A minibinder for a Bifidobacterium single-stranded DNA-binding protein

The target was the single-stranded DNA-binding protein from Bifidobacterium.

Target sequence: MTDSIQRLILIEGRLARAPEIDDATGTARLTIGVRTADGIETIICTARGASHLDNLARHHAQRRTPIMVRGHVGDGDEIHVETIALDLSHDPDEATP

Starting binder sequence: SSYSPFRAIIEQKKDGTVTFSIRYRTEDGKIKRIYKTINADWDISSFSPEELREIVREIIKEQ

Co-folded model of the target and the binder:
């Protein structure tokens, strides 16, 4: 029904493979995998823009990297990424008081 | 573990409700779906991704 004001999608998982970068279009294809009893289910998202590509590179995003994506569903059920979070369970350099 | 993959579609509707359509994987690998409607005066775009994640995880936990 068309009564929605806003429609967001939130995905949390691990990358099934390294982001597939297309430098010509400034895009990254993200494949977020979920292992099931019947095999591997994947969710494919597209992130556009230099800031997303830099974020993926700075965090060395690769196969098995934990990832959370907030985005929206476009035409043809494409998922367009708005926000990527990559440091979900890391506990580095905690300062001890 | 403290990590559980999910996909959630979150819709804020004109009638003042927010609906959650959540697809997640249980520990035994099965895919389950939850549909939940909350009467809330929320602006879902004002939540951070982390805040939305915690709401989704609480809904999953209630199952």
């Amino acid at each position: 029904m068309t009564d929605s004001i806003q429609r967001l999608i939130l995905i949390e998982g691990r990358l099934a493979r390294a982001p597939e970068i297309d430098d010509a279009t400034g895009t990254a294809r993200l494949t977020i995998g979920v292992r099931t009893a019947d095999g591997i289910e994947t969710i494919i998202c597209t992130a556009r823009g230099a800031s997303h590509l830099d974020n993926l590179a700075r965090h060395h995003a690769q196969r098995r990297t934990p990832i959370m994506v907030r985005g929206h569903v476009g035409d043809g059920d494409e998922i367009h990424v708005e926000t990527i979070a990559l440091d979900l369970s890391h506990d580095p350099d905690e300062a001890t008081p | 573990s403290s990590y559980s993959p999910f996909r959630a579609i979150i819709e804020q509707k004109k009638d003042g409700t927010v609906t959650f359509s959540i697809r997640y994987r249980t520990e035994d690998g099965k895919i389950k779906r939850i549909y939940k409607t909350i009467n809330a005066d929320w602006d879902i775009s004002s939540f951070s991704p982390e805040e939305l994640r915690e709401i989704v995880r609480e809904i999953i936990k209630e199952q």

All structures and changes in binding described here were computed, not measured.

The first mutant, Phe47Glu in a binder loop, was predicted to bind about as well as the starting design. Both residues hydrogen-bonded to target Arg70 through their backbone, which may explain why exchanging a ring for an acid mattered so little. The starting design remained the reference, the best design so far and the basis for the next mutant.

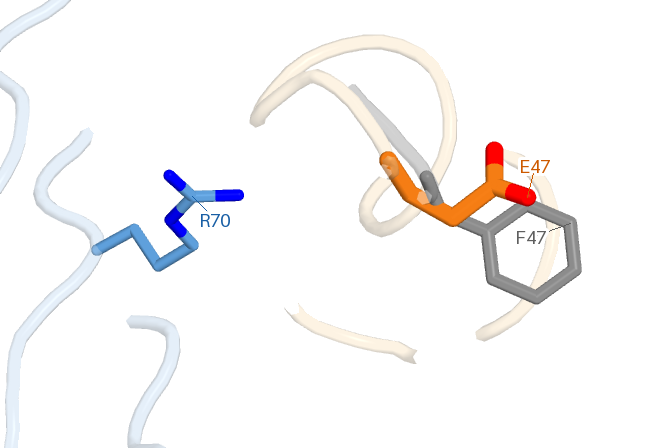
Phe47Glu near target Arg70, with the old side chain in gray, the new one in orange and target residues in blue. Dashes in these pictures mark polar contacts in a single prediction; only those that persist from model to model count as bonds in the text.

Ile10Asp, in the binder's first strand, was predicted to be severely damaging. Ile10 had paired backbone to backbone with target Leu8, whereas the mutant could not be placed reliably on the target. Aspartate forms strands poorly, and its charge was probably costly to bury beside nonpolar residues.

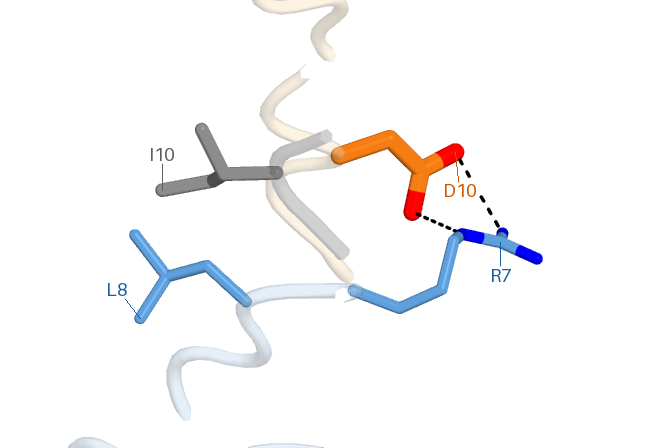
Ile10Asp with target Arg7 and Leu8.

At the same position, Ile10Met was predicted to bind better and became the reference. Methionine kept the backbone bond and also lay against target Leu8, Ile9 and Leu10, while binder Gln12 gained contact with target Ile5. The long, flexible side chain apparently fitted this hydrophobic stretch more closely than branched isoleucine.

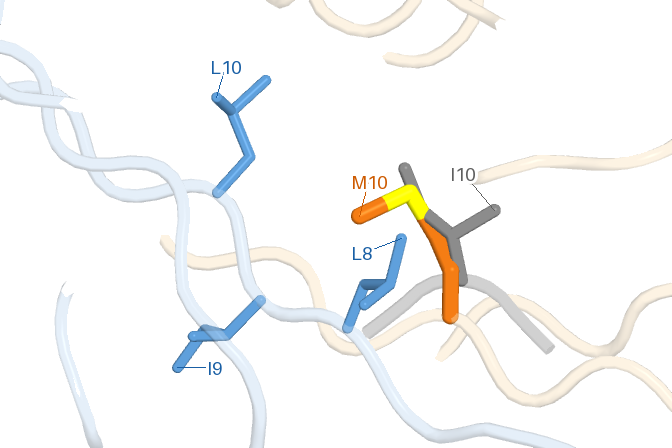
Ile10Met beside target Leu8, Ile9 and Leu10.

Phe6Gln, earlier in that strand, was predicted to be advantageous and was carried forward. The backbone bond to target Glu12 survived, but the ring's packing against target Leu10 and Glu12 disappeared, as did some contacts of binder Tyr3 and Arg7. Although binder Leu52 gained contact with target Arg70, these changes did not readily explain the improvement.

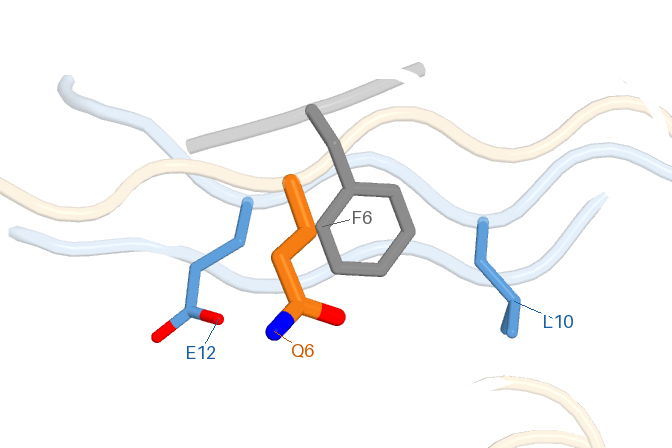
Phe6Gln with target Leu10 and Glu12.

Near the start of the strand, Ser4Phe left predicted binding essentially unchanged and was not kept. Serine had only grazed target Glu12, and phenylalanine rested against it more fully. A nonpolar ring may have had little to gain from an acidic partner alone.

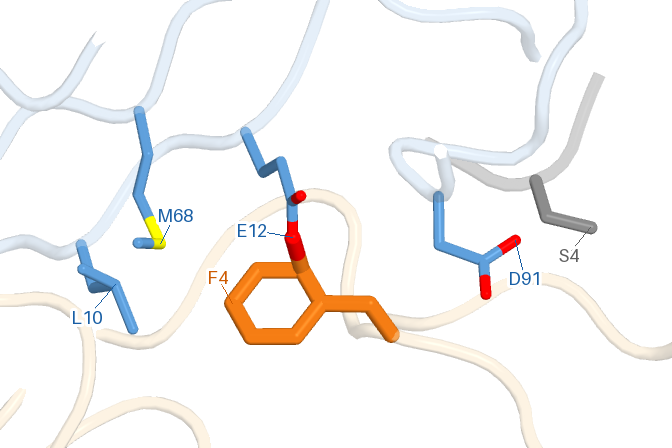
Ser4Phe near target Leu10, Glu12, Met68 and Asp91, with the old binder overlaid on the new pose.

The Gln6Glu mutant was predicted to bind worse. Glutamate touched target Val34 but lost the backbone bond to target Glu12. Because glutamine and glutamate are almost the same shape, the likely cause was the new negative charge, which Glu12 could have repelled.

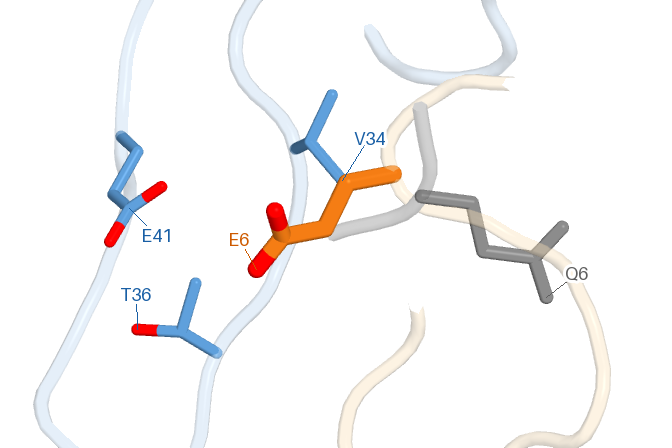
Gln6Glu near target Val34, Thr36 and Glu41, with the old binder superimposed on the new pose.

In the binder's second strand, Arg23Ser was predicted to be tolerated, and the reference stood. Arginine had formed a salt bridge with target Glu41, while serine found no lasting partner. That ion pair seemed to contribute little, as is common when water competes for both charges.

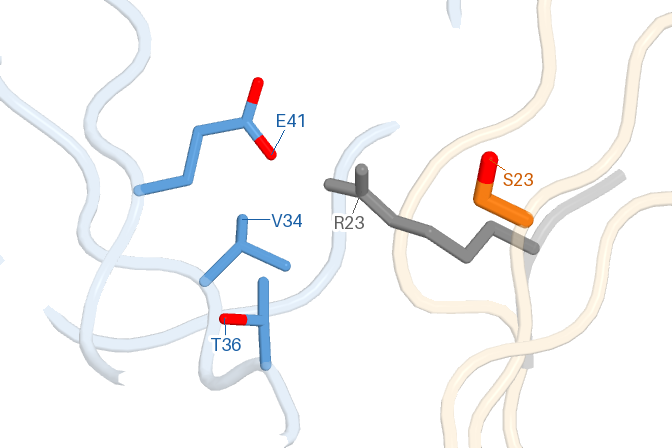
Arg23Ser with target Val34, Thr36 and Glu41.

Gln6Leu made no appreciable difference to predicted binding, so glutamine stayed. Leucine preserved the backbone bond to target Glu12, and binder Arg7 regained contact with target Ile43. Since leucine matched glutamine, the earlier gain over phenylalanine probably owed more to size or shape than to polarity.

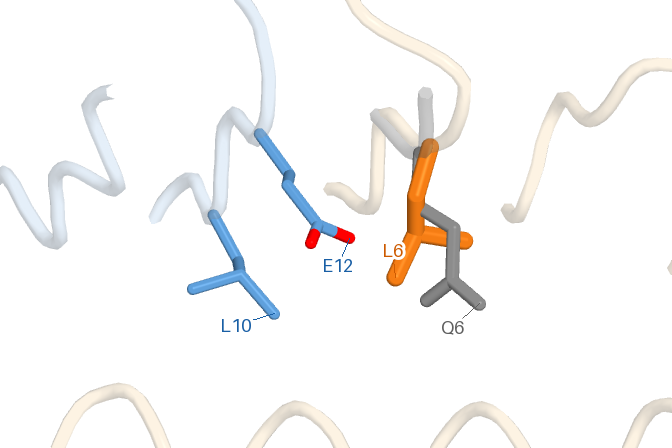
Gln6Leu beside target Leu10 and Glu12.

The loop edit Phe47Thr was predicted to be damaging. Phe47 only brushed target Arg70 in this reference, as did threonine, but binder Gln12 lost a hydrogen bond to target Gln6. Glutamate had been tolerated here, so loss of the ring was an unlikely cause. Branched threonine may have altered the loop's shape, though the local contacts offered no explanation.

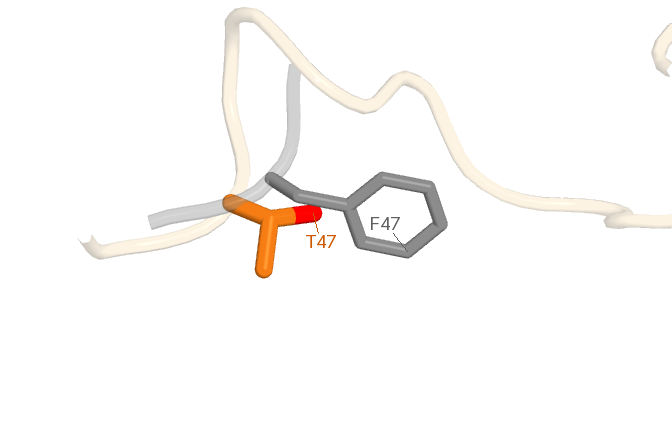
Phe47Thr, with no target residue near enough to be drawn.

Ile31Gln, in the binder's third strand, was predicted to be neutral and was set aside. Both side chains leaned on target Thr36, suggesting that this small, polar neighbour did not require a hydrophobic partner.

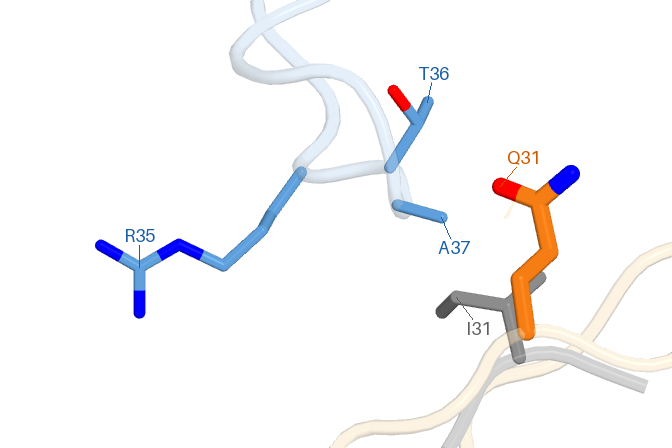
Ile31Gln with target Arg35, Thr36 and Ala37.

A mutant combining Ile9Asn in the first strand, Lys14Pro in the following loop and Ile31Asp was predicted to bind better, and all three edits entered the reference. Asn9 maintained the contact with target Ile9. Proline, which has no backbone amide hydrogen, gave up lysine's backbone bond to target Asp3 and only skimmed Asp3, Ser4 and Ile5. Asp31 stayed against target Thr36 and reached Ala37, hydrogen-bonding to its backbone.

Elsewhere, binder Arg7 gained contact with target Ile43, while binder Glu11, Gln12 and Arg23 lost their respective links to target Arg7, Ile5 and Glu41. The new bond from Asp31 was a plausible benefit, but no single edit could be credited.

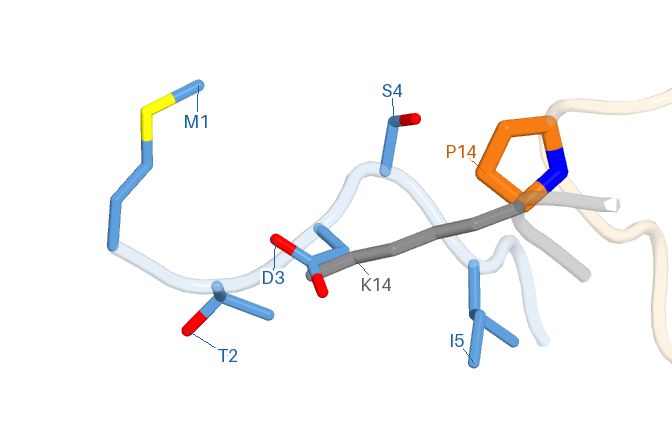
Lys14Pro alongside target Met1, Thr2, Asp3, Ser4 and Ile5.

Together, Met10Leu and Lys13Glu in the first strand and Ser46Leu in a loop were predicted to be highly damaging. Leu10 retained the backbone bond to target Leu8 but lost methionine's packing across target Leu8, Ile9 and Leu10. Binder positions 13 and 46 stayed at the fringe of target Ile5 and Arg70, respectively. Renewed contacts from binder Arg23 to target Glu41 and from binder Arg53 to target Glu12 did not compensate. Loss of methionine was the likeliest cause, although it was not isolated here.

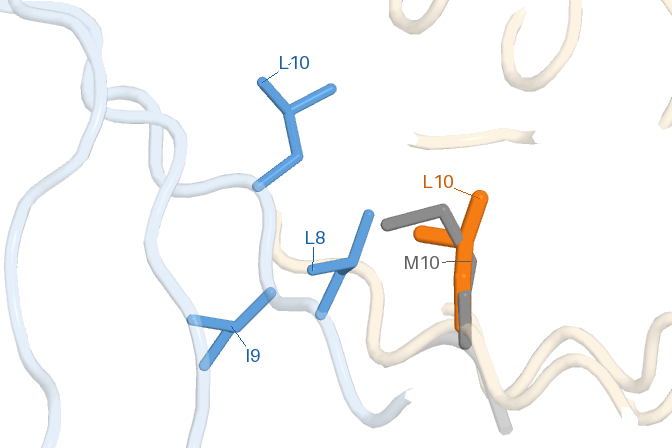
Met10Leu with target Leu8, Ile9 and Leu10.

With Arg7Gln in its first strand, the binder was predicted to bind worse. Arginine had lain against target Ile9 and Ile43 and formed a salt bridge with Glu41, whereas glutamine kept only the Ile9 contact. Binder Arg23 took over the bridge without rescuing the mutant, suggesting that Arg7 mattered for its reach and packing as well as its charge.

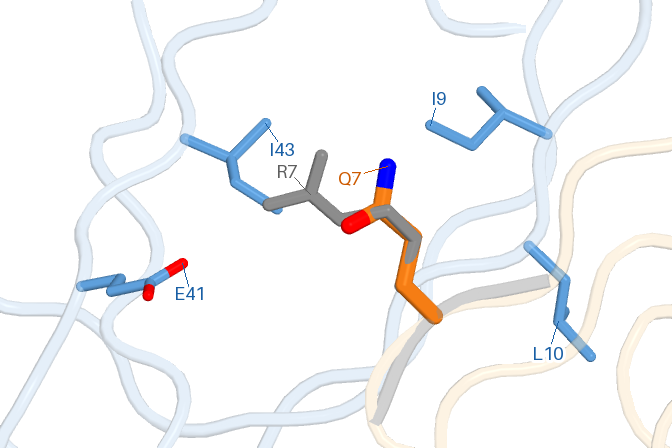
Arg7Gln among target Ile9, Leu10, Glu41 and Ile43.

The mutant carrying Gln6Trp and Glu11Lys in the first strand and Arg53Tyr in the helix was predicted to bind far worse. Tryptophan kept the backbone pairing and touched target Val34 and Thr36, but lost a hydrogen bond that glutamine by then made to the backbone of target Arg35. Glu11 had rested on target Ile5, while lysine brought a positive charge close to target Arg7. Tyr53 still met target Met68 but forfeited the salt bridge to Glu12.

Binder Gln12 also lost its backbone bond to target Gln6, and binder Glu50 parted from target Met68. Poorer charge matching probably contributed, but the effects of the edits could not be separated.

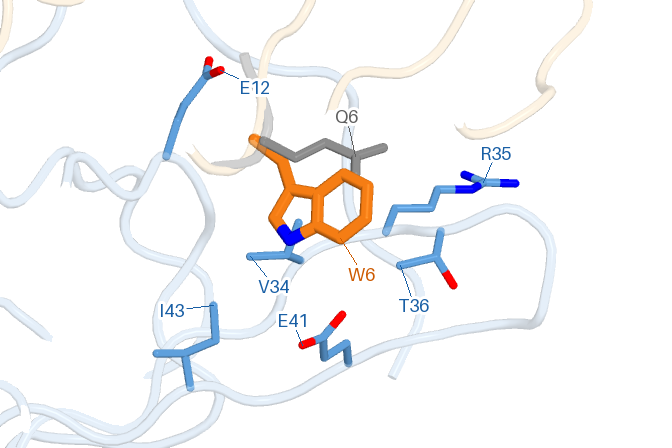
Gln6Trp with target Glu12, Val34, Arg35, Thr36, Glu41 and Ile43.

Pro5Phe, in the first strand, was predicted to be advantageous and was adopted. Proline had scarcely reached target Glu12, whereas the ring settled against both Leu10 and Glu12. Binder Arg7 gained contact with target Ile11, and binder Arg25 with target Thr36. Covering a leucine and removing a residue ill suited to strands could both have helped.

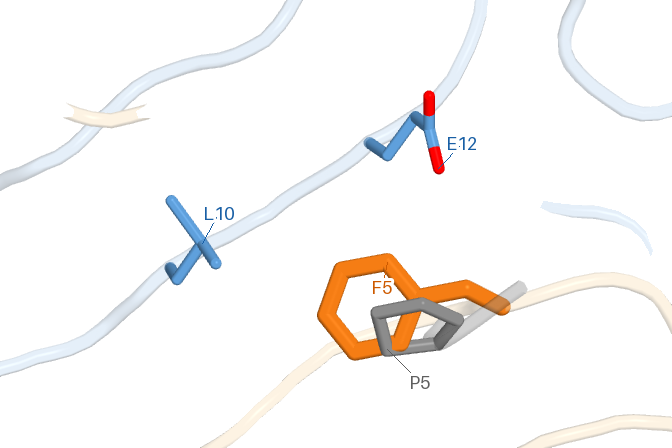
Pro5Phe beside target Leu10 and Glu12.

Made on this reference, the Ser4Phe mutant was predicted to bind better and was kept. Serine had made only glancing contact with target Asp93, but phenylalanine lay along Asp93, Glu94 and Ala95 in the target's C-terminal tail. Binder Tyr3 gained packing and a backbone bond with target Thr96, and binder Glu27 met target Ala95. The same edit had earlier been neutral, so intervening changes, perhaps the adjacent Phe5, seemed to have given the ring a different surface to engage.

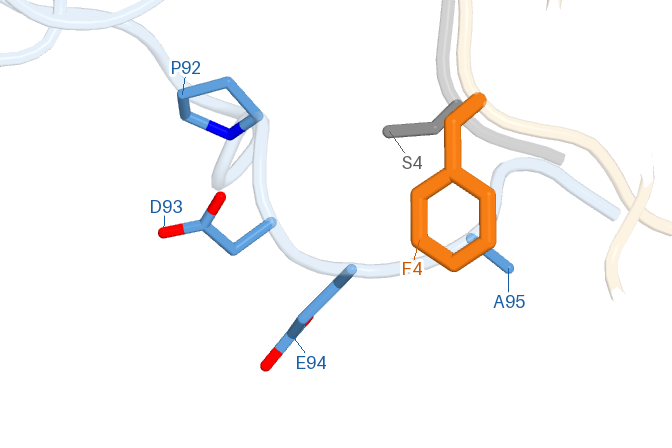
Ser4Phe with target Pro92, Asp93, Glu94 and Ala95.

This mutant was the best design overall and was predicted to bind far better than the starting design, with a confidently modelled interface. It carried Ser4Phe, Pro5Phe, Phe6Gln, Ile9Asn, Ile10Met, Lys14Pro and Ile31Asp.

Final binder sequence: SSYFFQRANMEQKPDGTVTFSIRYRTEDGKDKRIYKTINADWDISSFSPEELREIVREIIKEQ

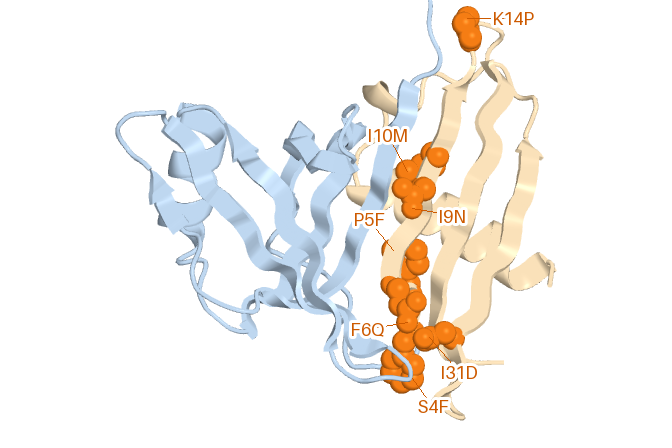
The final complex, with the target in pale blue, the binder in pale orange and side chains that differ from the start as orange spheres.

For this target, the predictions favored a binder strand paired backbone to backbone with the target, joining binder positions 6, 8, 10 and 12 to target Glu12, Leu10, Leu8 and Gln6. Along that strand they preferred methionine at 10 for the hydrophobic stretch, arginine at 7 for target Glu41 and Ile43, and an uncharged, medium-sized residue such as glutamine or leucine at 6. Phenylalanine at 5 covered target Leu10, and in that setting another at 4 engaged the tail. Binder Asp31, Glu11 and Arg53 appeared suitable, though only on the evidence of combined edits, while the Arg23 salt bridge seemed dispensable.

The predictions disfavored acidic residues at binder positions 6 and 10, glutamine at 7 and threonine at 47. Less certainly, they argued against leucine at 10, a positive charge facing target Arg7, and loss of the helix's salt bridge to target Glu12.